Nanobody recognition of helix and strand in a fungal ABM domain

A methionine on one of the target's helices lay where two loops of the starting nanobody converged, with a lysine further along the helix and a β-strand nearby. The target was an ABM domain-containing protein from the Ustilaginaceae, and the binder was a VHH of 122 residues. All structures were modelled, and the effect of each mutation was deduced from those predictions rather than measured.

Target sequence: MINLVYTLGIQAKRAAEADKIIEMLKRVAARANSDEEPDCHGYIPGRSRDDPNTTIVFEQYDNKGSDVATQKHRAGEDFQALMAQAKGLTTSIDMKFFDHV

Starting nanobody: QVQLQESGGGLVQAGGSLRLSCAASGNISSINAMGWYRQAPGKEREFVASIFSDFYPDYADSVKGRFTISRDNAKNTVYLQMNSLKPEDTAVYYCAVRRNRIWLDGDEADYWGQGTQVTVSS

Predicted structure:
Amino acid sequence: MINLVYTLGIQAKRAAEADKIIEMLKRVAARANSDEEPDCHGYIPGRSRDDPNTTIVFEQYDNKGSDVATQKHRAGEDFQALMAQAKGLTTSIDMKFFDHV
Amino acid sequence: QVQLQESGGGLVQAGGSLRLSCAASGNISSINAMGWYRQAPGKEREFVASIFSDFYPDYADSVKGRFTISRDNAKNTVYLQMNSLKPEDTAVYYCAVRRNRIWLDGDEADYWGQGTQVTVSS
Repeated sequence: MINLVYTLGIQAKRAAEADKIIEMLKRVAARANSDEEPDCHGYIPGRSRDDPNTTIVFEQYDNKGSDVATQKHRAGEDFQALMAQAKGLTTSIDMKFFDHV
Repeated sequence: QVQLQESGGGLVQAGGSLRLSCAASGNISSINAMGWYRQAPGKEREFVASIFSDFYPDYADSVKGRFTISRDNAKNTVYLQMNSLKPEDTAVYYCAVRRNRIWLDGDEADYWGQGTQVTVSS
């Protein structure tokens, strides 16, 4: 049962940095949408049509009141590689939390 | 409505170590970044360190290699291990948290602790 929805909002410094972020997000999403992350029910990166520097990720997890799904996601090698480069590539990263309706 | 309780400050000789702790309580479900700022007498508050999750620390240049930030998500507690302390590290240290952004930067935090004094003698 899905009870957690996240958005990850990423503001890149420039379009070239956004391109690098998206390349990394494709690998993060491939793992998140695979059997390696069984509690993840969707990991959907999208790039803004109006601002090429802006990317959002829509994320869904089925753990009630538990951090286990997000901890497994954040421990992945590709996510760690993204975070290691994030300060150099972005002006901001937001994470917002929603209850599934 | 987040309450932050710092501990671990005190007086220490130069070259010594201290470990600060800060426990968060209240409405903590969307806290992303936790960390530390400091303010020396007559100076502006400055960023020291922040951490997103228990994996992704960030440090001010002045403390890199000497200070280590860590976080226990089960206890909603952030720690600052301060090694090789210098008189210049003397300040009131403030715990800070932020809900939406994944790291602290500048003077932008949503909640602040009351501060704990760290004094490094020569």

Numbering runs sequentially along each chain and follows no antibody scheme. In the starting model, the binder's CDR2 covered the helical part of the site, including that methionine, Met83, and formed a salt bridge with the lysine, Lys87. CDR3 ran along the target's strand from Ser92 to Lys96, and CDR1 met the strand at Met95 and Phe97. Each trial mutated the best binder so far, the incumbent, and was compared with it.

Trial 1 introduced Phe52→Tyr/Ile102→Thr. Phe52, in CDR2, rested against target Arg74, Met83 and Met95, while Ile102, in CDR3, touched Met83 and paired its backbone with that of Ile93. Predicted affinity decreased, and the starting design remained the incumbent. The variant could not be placed reliably. Both mutations brought hydroxyl groups to a largely nonpolar surface, where burial may have been costly, but their effects could not be separated.

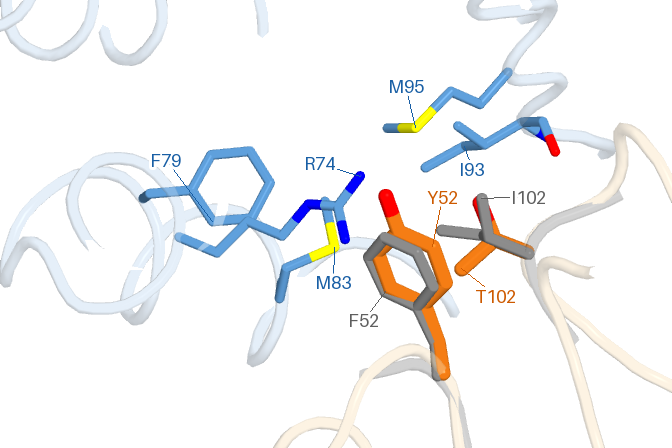
Phe52→Tyr/Ile102→Thr laid onto the earlier pose near target Arg74, Met83, Ile93 and Met95, with old side chains gray, new ones orange and target residues blue. In every panel, a dashed line is a polar contact in that particular model; the discussion ignores those that don't recur across predictions.

Trial 2 made the CDR3 mutations Arg101→Asn/Ile102→Val. Arg101 lay against target Ser92 and formed a salt bridge with Asp94, and Ile102 touched Met83 and Ile93. The pair was predicted to be advantageous and was carried forward. Asn101 hydrogen-bonded to the backbone of target Thr91 and Ile93, while Val102 kept the backbone pairing and touched Ile93 and Met95. Elsewhere, the binder's Asn100 gained a hydrogen bond to Lys96 and its Trp103 one to Thr90, although contacts with Phe97, Arg74 and Ala75 were lost. A closer fit along the strand probably outweighed the salt bridge, but neither mutation could be credited alone.

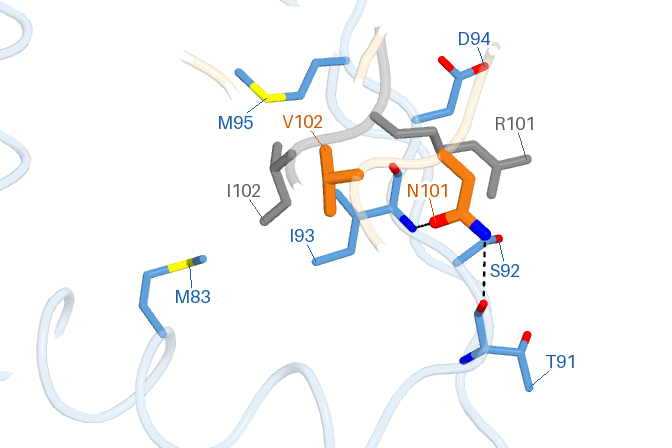
Arg101→Asn/Ile102→Val beside target Met83 and the strand from Thr91 to Met95.

Trial 3 tested Ser53→Gly in CDR2, where the serine had no consistent contact with the target. Computed binding went up, and this variant became the incumbent. The glycine made no lasting contact either, so the interface offered no explanation. Glycine's wider range of backbone angles may have let the loop settle more comfortably.

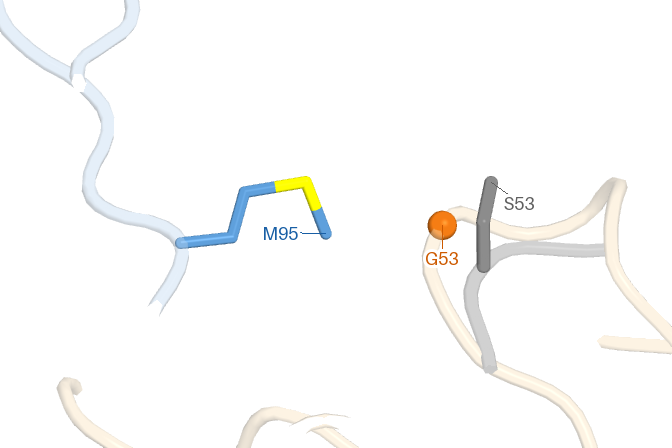
Ser53→Gly with target Met95.

Trial 4 combined Asn32→Lys/Asn100→Tyr. Asn32, in CDR1, hydrogen-bonded to the backbone of target Met95, while Asn100, in CDR3, touched Asp94 and hydrogen-bonded to Lys96. The combination was predicted to be severely damaging and was dropped. No dependable arrangement of the complex emerged. Either larger side chain could have crowded the strand or broken a short polar link to it.

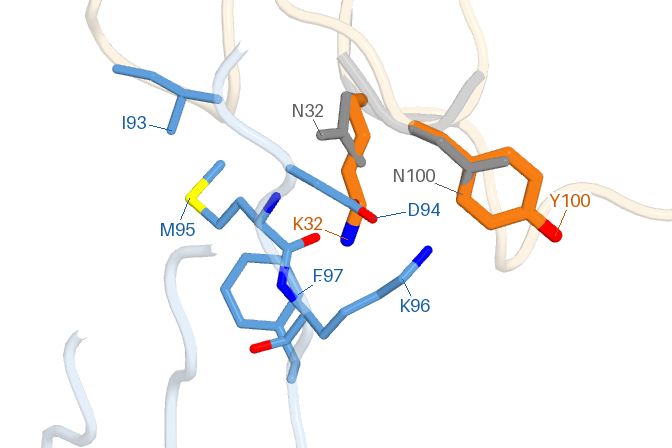
Asn32→Lys/Asn100→Tyr laid onto the earlier pose along target Ile93 to Phe97.

Trial 5 made the single mutation Asn100→Arg, replacing the amide that lay by target Asp94 and Lys96. Predicted affinity fell sharply, and the incumbent stood. The binding geometry became uncertain. Arginine might have paired with Asp94, but it also brought positive charge toward Lys96. Since tyrosine had appeared in an unfavorable variant too, a need for a compact hydrogen-bonding residue seemed a broader explanation than charge alone.

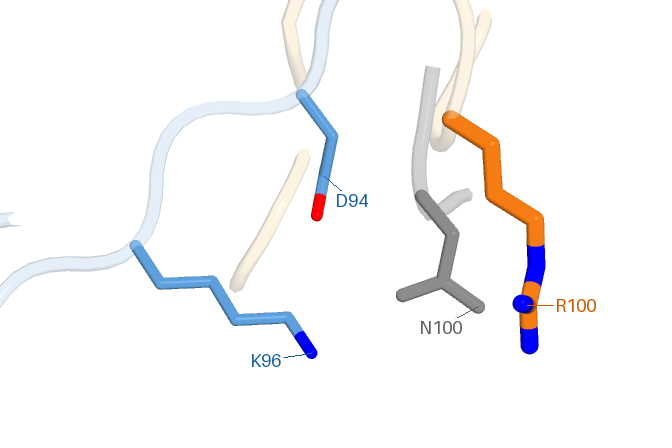
Asn100→Arg near target Asp94 and Lys96.

Trial 6 introduced Phe52→Met/Asp54→Gly in CDR2. Phe52 by then touched target Met83 and Met95, whereas Asp54 had no regular partner. The mutations were expected to enhance affinity, and both were kept. Neither new residue held a persistent contact, but the binder's Phe55 gained contacts with target Phe79 and Met83, and its Tyr56 lost one with Arg74. A less bulky, more flexible loop may have let Phe55 settle onto the helical surface, although the contribution of each mutation was unresolved.

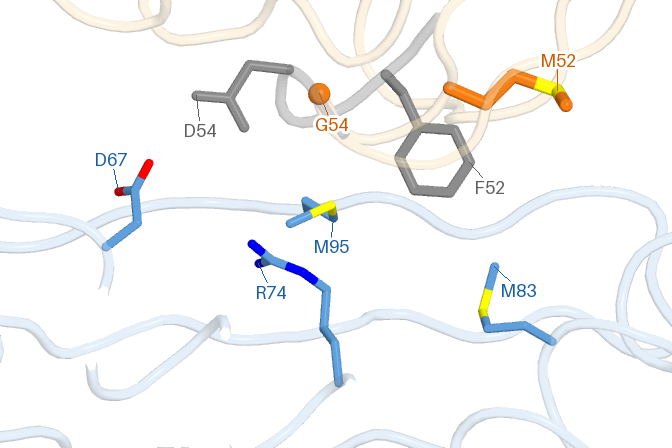
Phe52→Met/Asp54→Gly with target Asp67, Arg74, Met83 and Met95.

Trial 7 paired Asn101→Phe/Val102→Leu. The asparagine bonded to the backbone of target Thr91 and Ile93, and the valine sat against Ile93 and Met95. Computed binding went down steeply, so neither mutation was retained. The model gave no trustworthy placement. Phenylalanine cannot supply the amide's hydrogen bonds, and leucine lacks the β-branching that favors an extended backbone; either could have disturbed the strand pairing.

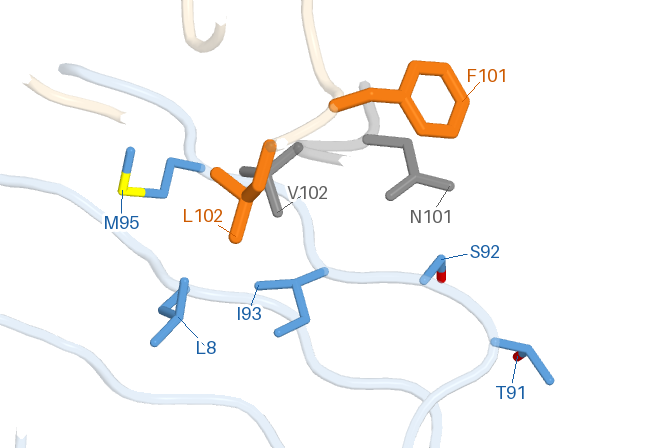
Asn101→Phe/Val102→Leu near target Leu8, Thr91, Ser92, Ile93 and Met95.

Trial 8 tested Asn101→Arg/Asp105→Glu in CDR3. Asn101 held the backbone of the target's strand, and Asp105 formed a salt bridge with target Lys87. The pair was expected to reduce affinity greatly and was set aside. Its position on the target was poorly defined. Arginine had been accommodated in the starting design, so it was not inherently incompatible with the site. Losing the asparagine's bonds, lengthening the acidic side chain, or both could have been responsible.

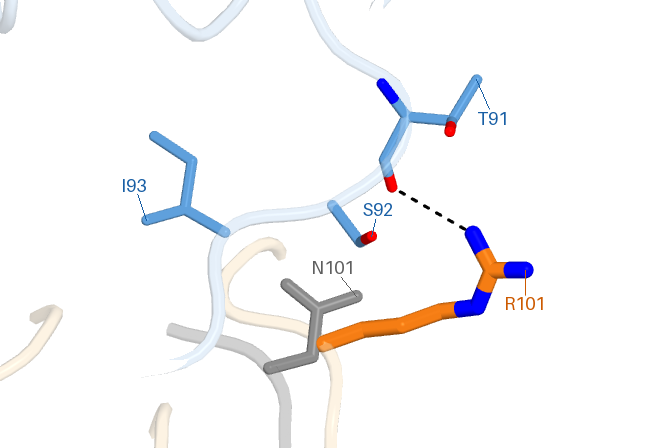
Asn101→Arg beside target Thr91, Ser92 and Ile93.

Trial 9 made Asn101→Gly alone, removing the side chain that touched target Ser92 and bonded to Thr91 and Ile93. This was predicted to be highly damaging, and the asparagine stayed. Gly101 formed a backbone hydrogen bond with Ile93, but the nanobody moved on the target. Its Leu104 gained a backbone hydrogen bond to Lys87, while Asn32 lost Met95 and Phe55 lost Phe79. The asparagine thus appeared to fix an alignment on which the other loops depended.

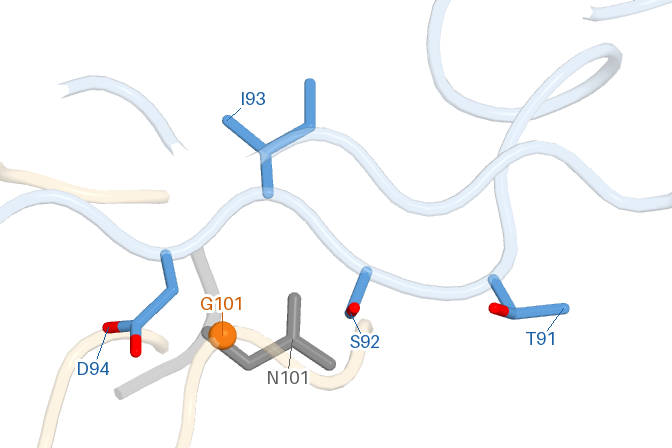
Asn101→Gly along target Thr91 to Asp94.

Trial 10 introduced Tyr56→Val in CDR2, where the aromatic ring lay against target Met83. Predicted affinity decreased substantially, leaving the incumbent in place. Valine only grazed the methionine. Aromatic rings associate well with methionine's polarizable side chain, and a short aliphatic residue probably lacked the reach and surface to substitute.

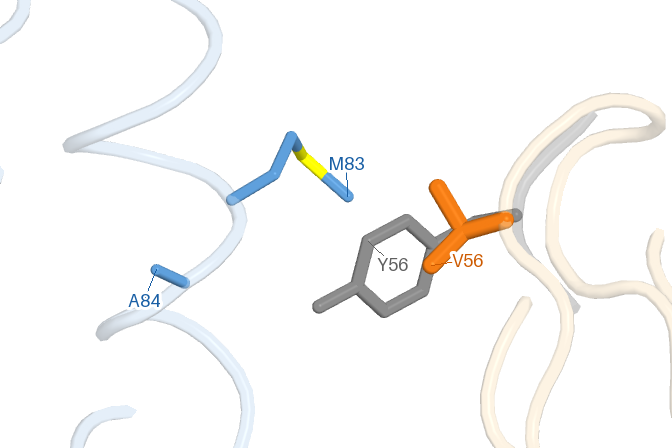
Tyr56→Val near target Met83 and Ala84.

Trial 11 tested Trp103→Asn in CDR3. The tryptophan spanned helix and strand, touching target Ala86, Lys87, Ser92 and Ile93 and hydrogen-bonding to Thr90. A large fall in computed binding followed, and the mutation was discarded. No convincing complex was obtained. Asparagine can donate a hydrogen bond, as the indole does, but presumably could not replace its broad nonpolar face.

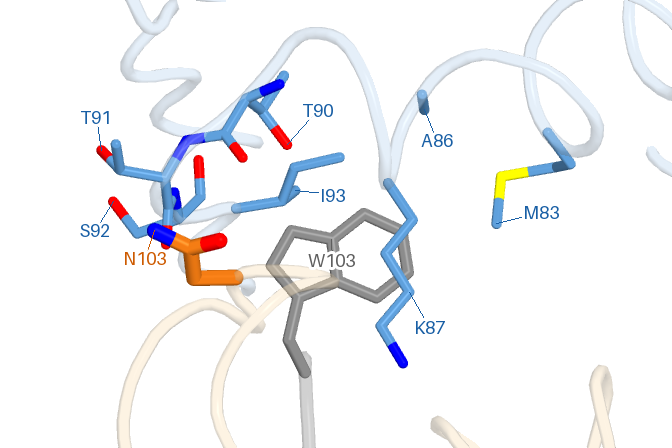
Trp103→Asn laid onto the earlier pose among target Ala86, Lys87, Thr90, Ser92 and Ile93.

Trial 12 made Val102→Phe, at the residue that paired with the backbone of target Ile93 and touched Met95. The mutation was expected to reduce affinity markedly and was not kept. The model no longer settled on a binding mode. Valine and isoleucine had both fitted here, which suggested that the ring was too bulky for a position held so close to the strand.

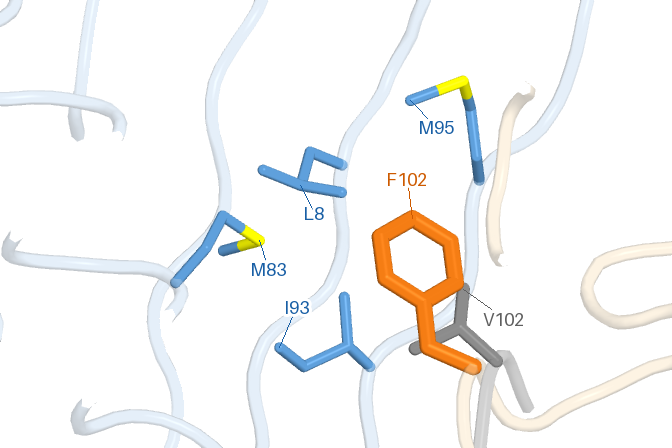
Val102→Phe with target Leu8, Met83, Ile93 and Met95.

Trial 13 introduced Phe55→Ser in CDR2, replacing the ring that rested on target Arg74, Phe79 and Met83. Computed binding dropped heavily, and the incumbent was unchanged. The variant could not be docked with any certainty. A small polar residue would probably have left this patch uncovered.

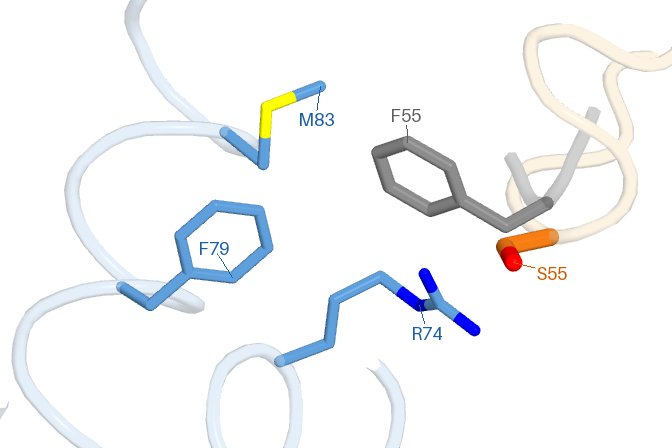
Phe55→Ser laid onto the earlier pose by target Arg74, Phe79 and Met83.

Trial 14 tested Phe55→Trp, again replacing the ring against target Arg74, Phe79 and Met83. The mutation was predicted to be tolerated, with affinity about the same, and the incumbent kept its phenylalanine. Tryptophan reached the same partners. Together with the serine result, this suggested that the patch needed a large hydrophobic face but gave no reward for a larger ring.

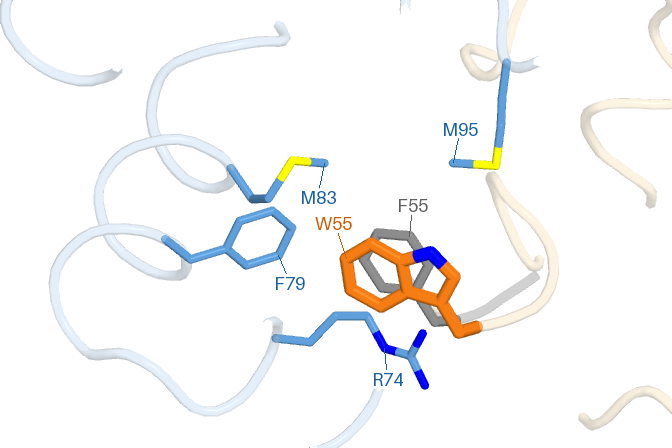
Phe55→Trp against target Arg74, Phe79 and Met83, with Met95 also drawn.

Trial 15 combined Asn32→Ala/Asp105→Phe. Asn32 touched target Met95 and bonded to its backbone, while Asp105 paired with Lys87. Predicted affinity decreased greatly, and both original residues stayed. The orientation of the nanobody was left in doubt. Each mutation removed a polar interaction, but neither position had been varied alone, so the loss could not be apportioned.

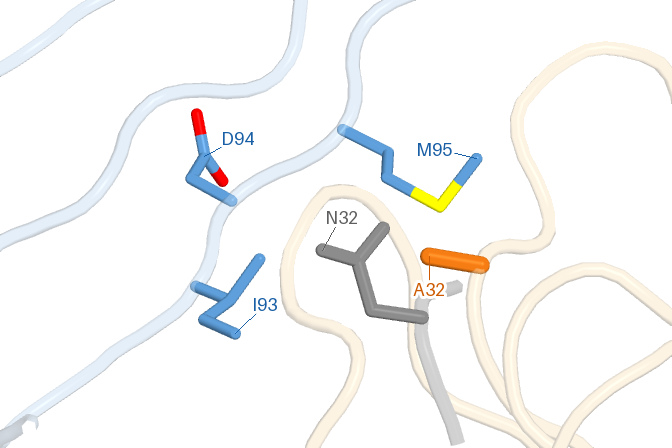
Asn32→Ala near target Ile93, Asp94 and Met95.

Trial 16 made Trp103→Asp, replacing the indole that lay between target Ala86 and Lys87 on the helix and Ser92 and Ile93 on the strand. This was predicted to be strongly damaging and was not adopted. No reliable binding geometry remained. Any attraction to Lys87 was apparently insufficient, and as with asparagine, the likely cause was the loss of the large ring.

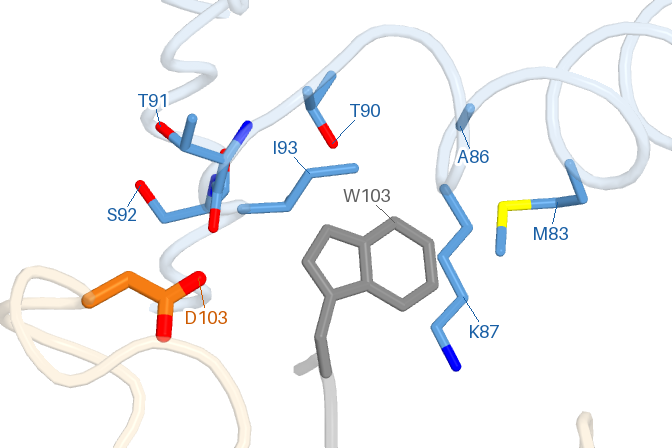
Trp103→Asp laid onto the earlier pose among target Ala86, Lys87, Thr90, Ser92 and Ile93.

Trial 17 introduced Asp58→Gln in CDR2, where the aspartate formed a salt bridge with target Lys87. Predicted affinity increased, and the variant became the incumbent. Gln58 had no stable partner on the target, so its contacts did not account for the gain. The binder's Asp105 still paired with Lys87, and another carboxylate may have cost more in desolvation than it returned.

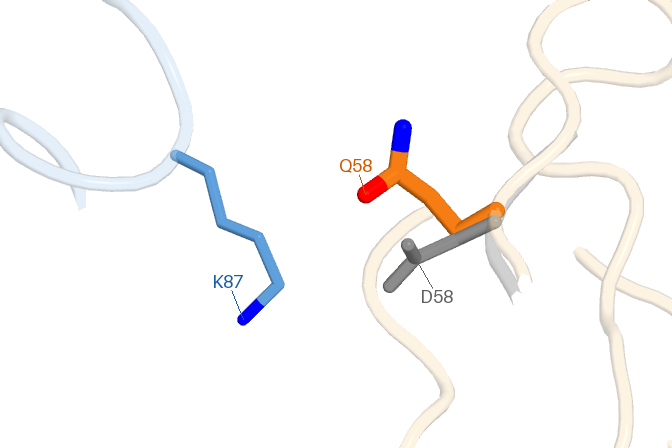
Asp58→Gln with target Lys87.

That variant was the best design overall. It carried Phe52→Met/Ser53→Gly/Asp54→Gly/Asp58→Gln/Arg101→Asn/Ile102→Val, its interface was modelled with confidence, and its predicted affinity was far above that of the starting nanobody.

Final nanobody: QVQLQESGGGLVQAGGSLRLSCAASGNISSINAMGWYRQAPGKEREFVASIMGGFYPQYADSVKGRFTISRDNAKNTVYLQMNSLKPEDTAVYYCAVRRNNVWLDGDEADYWGQGTQVTVSS

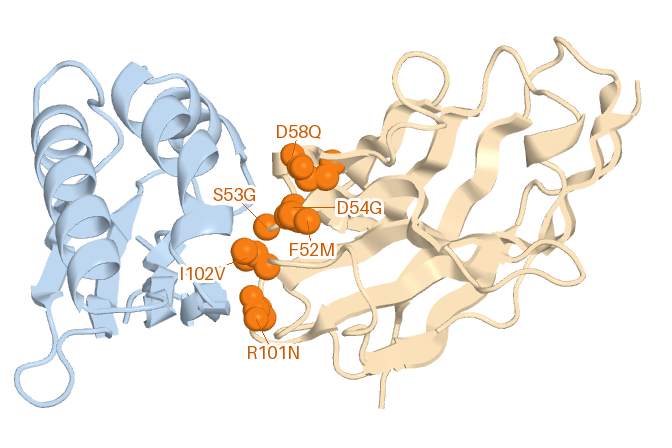
The whole final complex, with the target pale blue, the binder pale orange and the side chains that differ from the start as orange spheres.

The predictions favored a binder whose CDR3 fitted closely along the target's strand. That meant a compact amide at binder position 100 for Lys96, another at 101 for the backbone of Thr91 and Ile93, and a small, β-branched hydrophobic residue at 102 against Ile93 and Met95. Tryptophan at 103 bridged strand and helix. On the helical surface, they favored phenylalanine or tryptophan at 55, over target Arg74, Phe79 and Met83, and an aromatic ring at 56 against Met83. Flexible residues at binder positions 52 to 54 and a neutral one at 58 were preferred despite making no lasting contacts. Asn32, bonded to target Met95, and Asp105, paired with Lys87, also belonged to the interface, although their individual importance was untested.

The predictions argued against arginine at binder position 100, glycine at 101, an aromatic ring at 102, and small replacements for the rings at 55, 56 and 103. Salt bridges were not always worth keeping, since those from positions 58 and 101 were both given up in designs with higher predicted affinity.